# Substitutions in a nanobody designed against MORN repeat-containing protein 2

Target, MORN repeat-containing protein 2: MMEEGIAKAGETSEVLQISFVFPNGDTYDGECSRSSTGAIERSGMGVNRGPKGMTYTGSWKKDRMHGLGKLEHPSGAMYEGEFIGNKFHGRGTYTFPDGTQYVGNFIENKMIGEGEYVDANKLQWKGSFHHKAAPGLKLRLKM

Starting nanobody (numbered sequentially, like the target): QVQLQESGGGLVQAGGSLRLSCAASGNIDSIYLMGWYRQAPGKEREFVAAILGSRYTRYADSVKGRFTISRDNAKNTVYLQMNSLKPEDTAVYYCASANRKYWGQGTQVTVSS

The two are predicted to dock like this:
């Protein structure tokens, strides 16, 4: 377990910087803070690597992916953009394993609203995206 | 190891513009999310702007609409275009990597009234 004595809680100019291996095998290199109960939480900027090759590079809040970030899967799938509470939420780009991309808006991991599909030849196809209303464009997020 | 080097600071009159550069070298994952921070005399370091890859940006409220962060796709160089500068923007400006483990040496920006 990480120790609280590295940086003082309550000082806004001090950033706790840690490298840590969690019980589930995740590794984290980045900023953290302590909760009111003394637990260490990922907070600020950091890189988290899972034992199966998932990698998140970006901002954290209260131990959750939050703000700008990039989440990569070993299959080649990737999301870069905005996160809220560990979910794709806001503007972002999802790259499929074959290199095609969706560029647009996300709400709770789902492609919603106006966006672009970028095909293997880098041609852009614009449209309205609803995960239920566009069956041929179903989002297969493996995260 | 990541090395970061800021440049482009200087003295400018209020209302003027400056463009800062941050040349980065090292591990690509460590510099994919880059940020600019600043520290005025007697104050704590504060967030200014961040860029993820080359497309997604975030700004402190105090600089929105005046500052623009960007990145050259072919280089590991991040820019901060600062327009409509005010005396309160006077500070040492630093670029930093995603986990804020790596910082440049800083570049002084001084805005005279």
């Amino acid at each position: 377990m990480m120790e609280e004595g590295i940086a003082k809680a309550g000082e806004t100019s001090e950033v706790l910087q840690i490298s840590f291996v969690f019980p589930n095998g995740d590794t984290y290199d980045g900023e953290c803070s302590r909760s009111s109960t003394g637990a260490i939480e990922r907070s600020g900027m950091g890189v988290n690597r899972g034992p199966k090759g998932m990698t998140y590079t970006g901002s954290w809040k209260k131990d959750r992916m939050h703000g700008l970030g990039k989440l990569e899967h070993p299959s080649g799938a990737m999301y870069e953009g905005e996160f809220i509470g560990n979910k794709f939420h806001g503007r972002g780009t999802y790259t499929f394993p074959d290199g095609t991309q969706y560029v647009g808006n996300f709400i709770e991991n789902k492609m919603i609203g106006e966006g672009e599909y970028v095909d293997a030849n880098k041609l852009q196809w614009k449209g309205s995206f609803h995960h239920k209303a566009a069956p041929g464009l179903k989002l297969r997020l493996k995260m | 190891q990541v090395q970061l080097q800021e440049s482009g600071g200087g003295l400018v009159q209020a209302g003027g513009s400056l463009r800062l550069s941050c040349a980065a070298s090292g591990n690509i994952d460590s510099i994919y999310l880059m940020g600019w921070y600043r520290q005025a005399p007697g104050k704590e370091r504060e967030f200014v702007a961040a860029i993820l890859g080359s497309r997604y940006t975030r700004y402190a409220d105090s600089v929105k609409g005046r500052f623009t962060i960007s990145r050259d796709n072919a280089k590991n160089t991040v820019y901060l275009q600062m327009n409509s500068l005010k005396p309160e923007d006077t500070a040492v400006y630093y670029c930093a990597s995603a986990n804020r483990k790596y910082w440049g040496q800083g570049t002084q920006v001084t805005v005279s009234s």

All structures and binding outcomes were computed predictions, and none was measured.

## 1. Y56E and S97F

The first variant carried Y56E and S97F, and predicted binding worsened sharply. Binder Y56, in CDR2, had rested against target E80, G81, R91 and G92 and hydrogen-bonded to G92 and T93, whereas CDR3 residue S97 only grazed target M45. The variant could not be placed reliably. Losing the well-connected tyrosine was a plausible cause, although neither substitution was isolated.

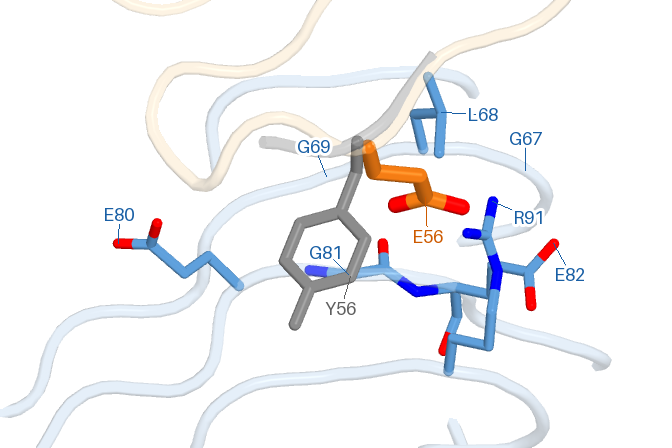
Y56E laid onto the earlier design's pose near target E80, G81 and R91, with the old side chain gray, the new one orange and target residues blue. Dashes in these pictures mark polar contacts in a single prediction; the text goes by what most predictions agree on, which may be fewer bonds.

## 2. Y32F

The Y32F variant was predicted to engage the target less strongly than the baseline. In CDR1, Y32 had contacted target K70 and hydrogen-bonded to E80. Phenylalanine lay against target T57 and K70 but lacked the hydroxyl for that bond, a likely cost. The pose also shifted, bringing binder Q39 and E44 to target T12 and E14, respectively, the latter an acidic pairing.

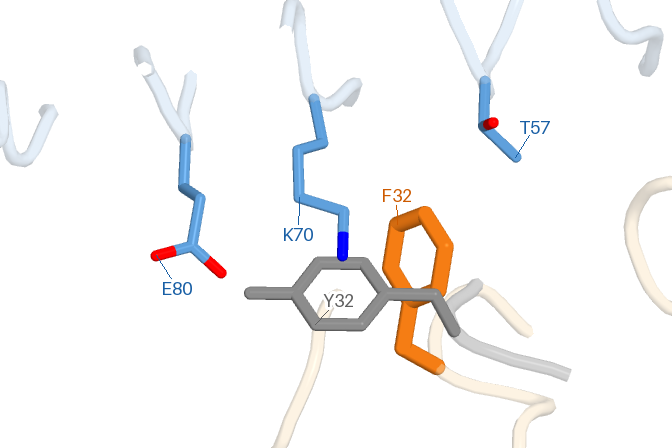
Y32F with target T57, K70 and E80.

## 3. R55N and N99L

Together, R55N and N99L were expected to weaken binding. In CDR2, R55 had hydrogen-bonded to target T93, while the shorter asparagine made no stable contact. In CDR3, L99 exchanged a hydrogen bond to target D29 for contact with G46 and V47. The pose moved, and the new nonpolar contacts apparently did not offset the losses.

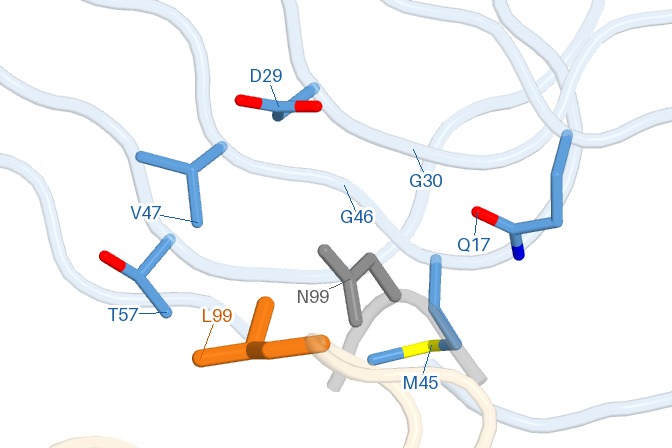
N99L with target D29, G46 and V47.

## 4. R58E and A98P

R58E with A98P left predicted affinity much higher, and this variant became the baseline. Binder E58, in CDR2, kept the arginine's contact with target L68, added G67 and hydrogen-bonded to the L68 backbone. In CDR3, proline settled against target M45, G46 and T57, which alanine had only brushed.

The pose shifted, adding contact between binder Y56 and target L68, while binder N99 lost its bond to target D29 and binder R100 no longer lay against target E31 or M45. Proline may have filled space and stiffened the loop, but credit could not be divided between the substitutions.

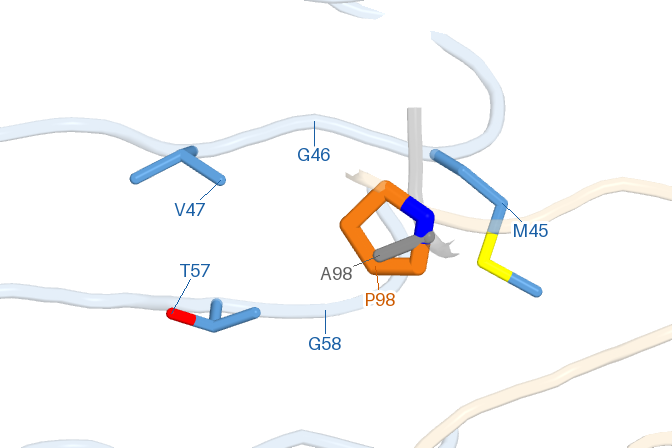
A98P with target M45, G46 and T57.

## 5. Y32F

Y32F was examined on the new baseline, and predicted binding worsened. The ring again lay against target T57 and K70, and the hydrogen bond to E80 was again lost. The same result on two backgrounds suggested that the hydroxyl mattered.

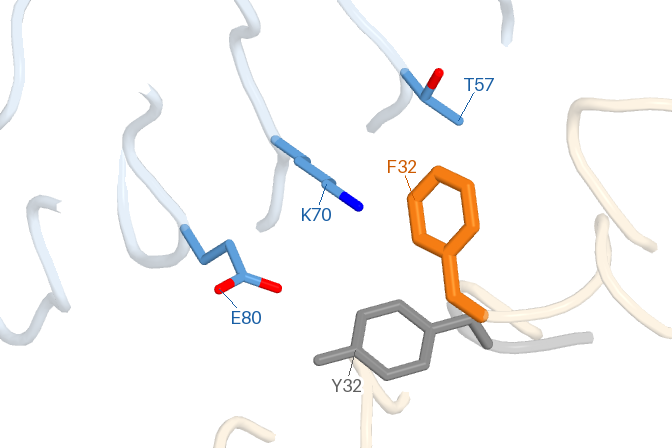
Y32F beside target T57, K70 and E80.

## 6. L33P and E58R

The variant combining L33P and E58R was modelled as binding far less strongly than the baseline. CDR1 residue L33 had contacted target M45, G58 and L68, and binder E58 had bonded to the target L68 backbone. No dependable binding geometry emerged. Because the starting design accommodated R58, distortion of CDR1 by proline was a reasonable suspect, though the reversion may have contributed.

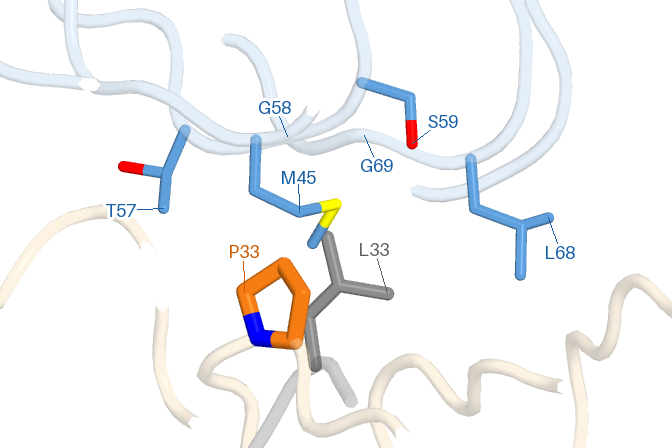
L33P with target M45, G58 and L68.

## 7. L33Y and A96I

L33Y and A96I were jointly expected to make binding weaker. Binder Y33 retained target M45 and G58 and gained a hydrogen bond to S59, but lost L68. In CDR3, I96 pressed against target M45, which alanine had scarcely reached. Apart from the loss of L68, the contacts offered little explanation.

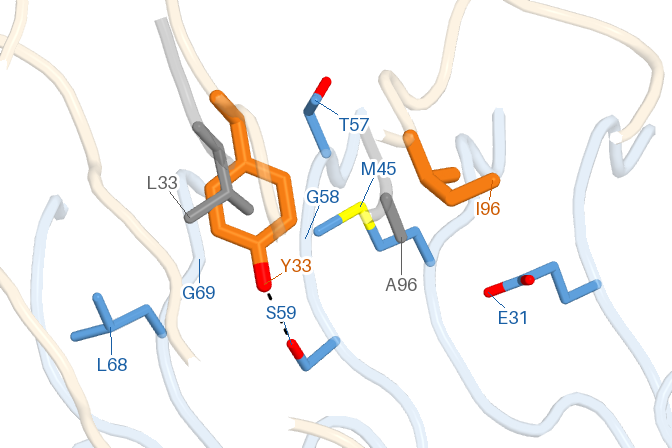
L33Y and A96I with target M45, G58, S59 and L68.

## 8. M34D and G35R

M34D with G35R appeared to lower predicted affinity. Both original CDR1 residues had only skimmed target M45. R35 now lay against it, while D34 had no persistent target contact. Position 34 usually faces the nanobody core, where a charge could be disruptive, but the two effects were not separated.

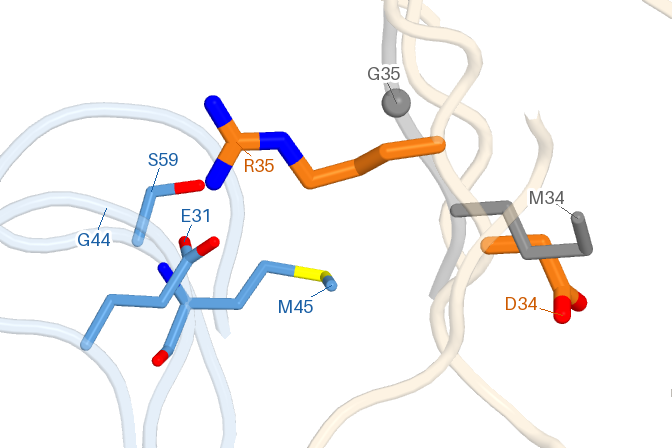
G35R and M34D with target E31, M45 and S59.

## 9. Y32K and Y56F

For Y32K combined with Y56F, the prediction was a large decline in binding. The substitutions removed the hydroxyls of both binder tyrosines, of which Y32 had bonded to target E80 and Y56 to target G92 and T93. The variant's position on the target was uncertain, so the new contacts were unknown.

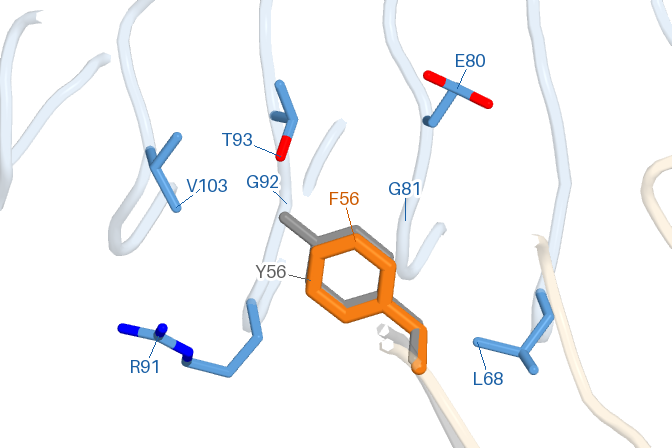
Y56F with target E80, G92 and T93.

## 10. Y56L

The Y56L variant was predicted to engage the target far more weakly than the baseline, and it had no reliable pose. Binder Y56 had spanned target L68, E80, G81 and R91 through T93. Leucine has neither a flat ring to cover the glycines nor a hydrogen-bonding side chain. This single substitution suggested that hydrophobicity alone was insufficient here.

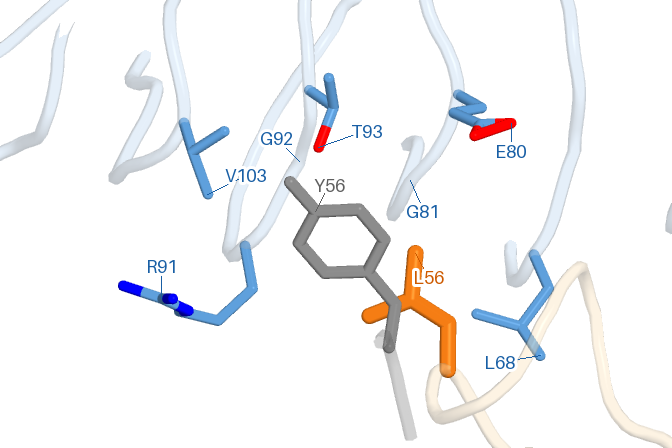
Y56L with target L68, G81, G92 and T93.

## 11. R55Y and Y56L

R55Y and Y56L together were expected to weaken binding greatly. Both replaced binder residues had hydrogen-bonded to target T93, and no trustworthy complex was obtained. Y56L alone had behaved similarly, so a tyrosine one position earlier evidently did not compensate.

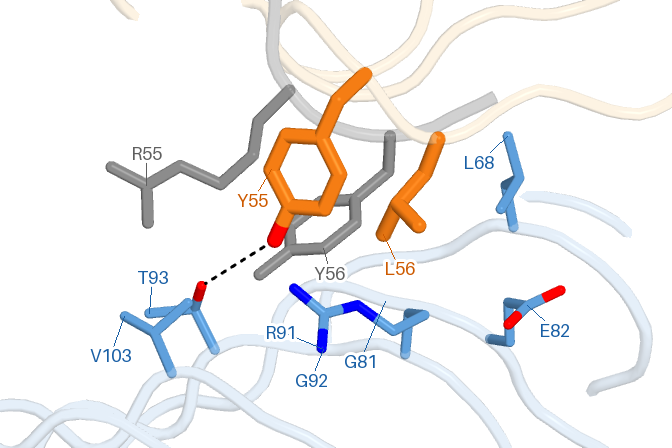
Y56L and R55Y with target G92, T93 and V103.

## 12. L52H and Y56Q

L52H with Y56Q left modelled affinity much lower, with no well-defined pose. CDR2 residue L52 had rested on target L68, G69 and E80, beside the patch covered by binder Y56. Glutamine can form hydrogen bonds but lacks a ring, and histidine is more polar than leucine. Either could have undermined this surface.

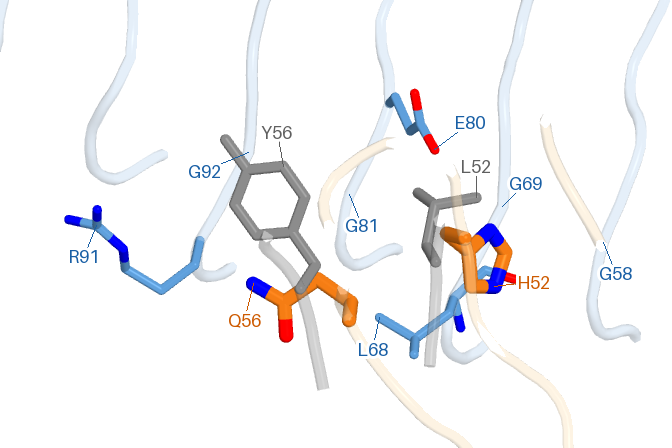
Y56Q and L52H with target L68, G69, E80 and G81.

## 13. M34L and Y56K

With M34L and Y56K, predicted binding fell steeply, and the binder's placement was again unresolved. Binder M34 had made only marginal contact with target M45, and leucine was a conservative replacement. Lysine was the likelier cause, since it removed the ring and introduced positive charge at a site bordered by target R91.

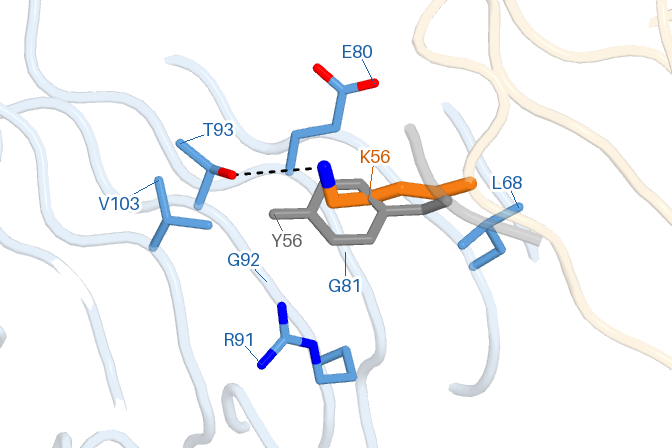
Y56K with target E80, R91 and T93.

## 14. G35Y

The G35Y variant was predicted to bind more strongly and became the baseline. Glycine had hardly reached target M45, whereas tyrosine lay against it and hydrogen-bonded to both the backbone and side chain of S59. Binder R55 gained contact with target V103, and binder A96 with target M45, while binder L33, L52 and P98 each gave up some packing. The ring probably filled vacant space while presenting its hydroxyl to a suitable partner.

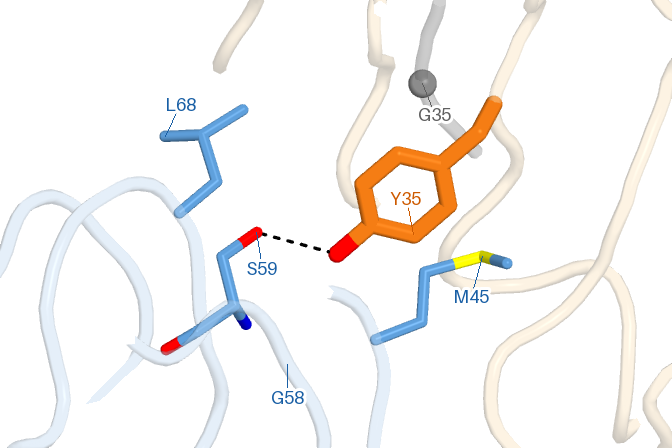
G35Y with target M45 and S59.

## 15. Y35G and Y56F

Y35G and Y56F were together expected to make binding much weaker. The reversion removed the bonds to target S59. Binder F56 still covered target L68, G81, R91 and G92, but lost contact with E80 and the hydrogen bonds to G92 and T93. Both losses probably contributed. Unlike variant 9, this variant retained a pose, suggesting that Y32K had added to that earlier disruption.

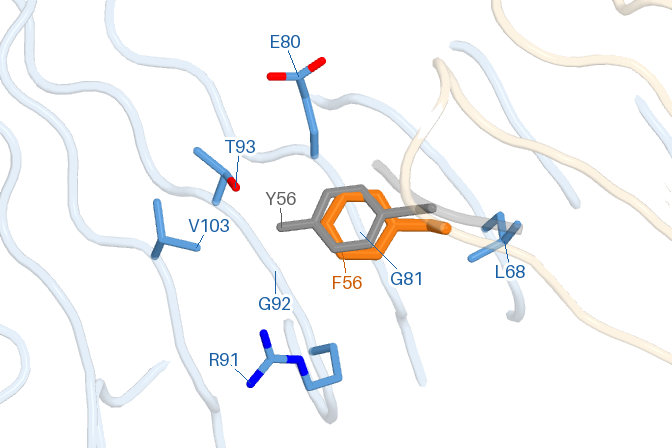
Y56F beside target L68, G81, R91, G92 and T93.

## Final design and target preferences

Variant 14, carrying G35Y, R58E and A98P, was the best overall. Its interface was modelled with confidence, and its predicted binding far exceeded that of the starting design.

Final sequence: QVQLQESGGGLVQAGGSLRLSCAASGNIDSIYLMYWYRQAPGKEREFVAAILGSRYTEYADSVKGRFTISRDNAKNTVYLQMNSLKPEDTAVYYCASPNRKYWGQGTQVTVSS

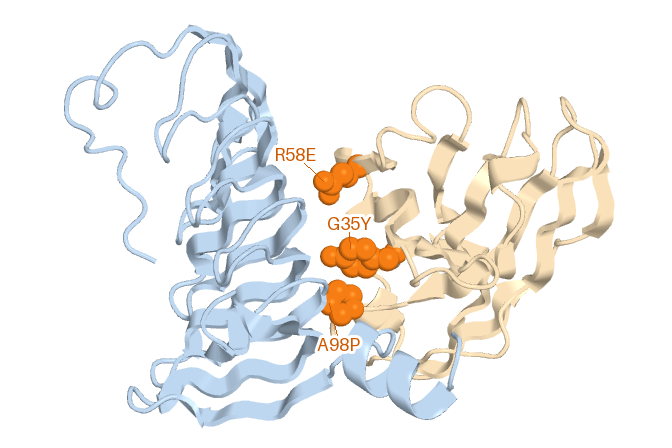
The final complex, with the target pale blue, the binder pale orange and side chains that differ from the start as orange spheres.

The predictions favored three binder tyrosines, each combining ring contact with hydrogen bonding to the target's strands: Y56 across G81 and G92 with bonds to G92 and T93, Y32 against K70 with a bond to E80, and Y35 against M45 with bonds to S59. Every variant replacing Y56 fared far worse, although only Y56L was introduced alone.

Around these, the predictions favored retaining leucines at binder positions 33 and 52, and a long polar R55 reaching target T93 and V103. Binder E58 and P98, which finally contacted target L68 and T57, respectively, were supported as a pair. Binder Y37, A96 and W103 completed the packing around target M45.

The predictions argued most clearly against removing the hydroxyl of binder Y32 or replacing Y56. Proline or tyrosine at binder position 33 and charges at 34 and 35 also appeared unfavorable, but only on evidence from paired substitutions.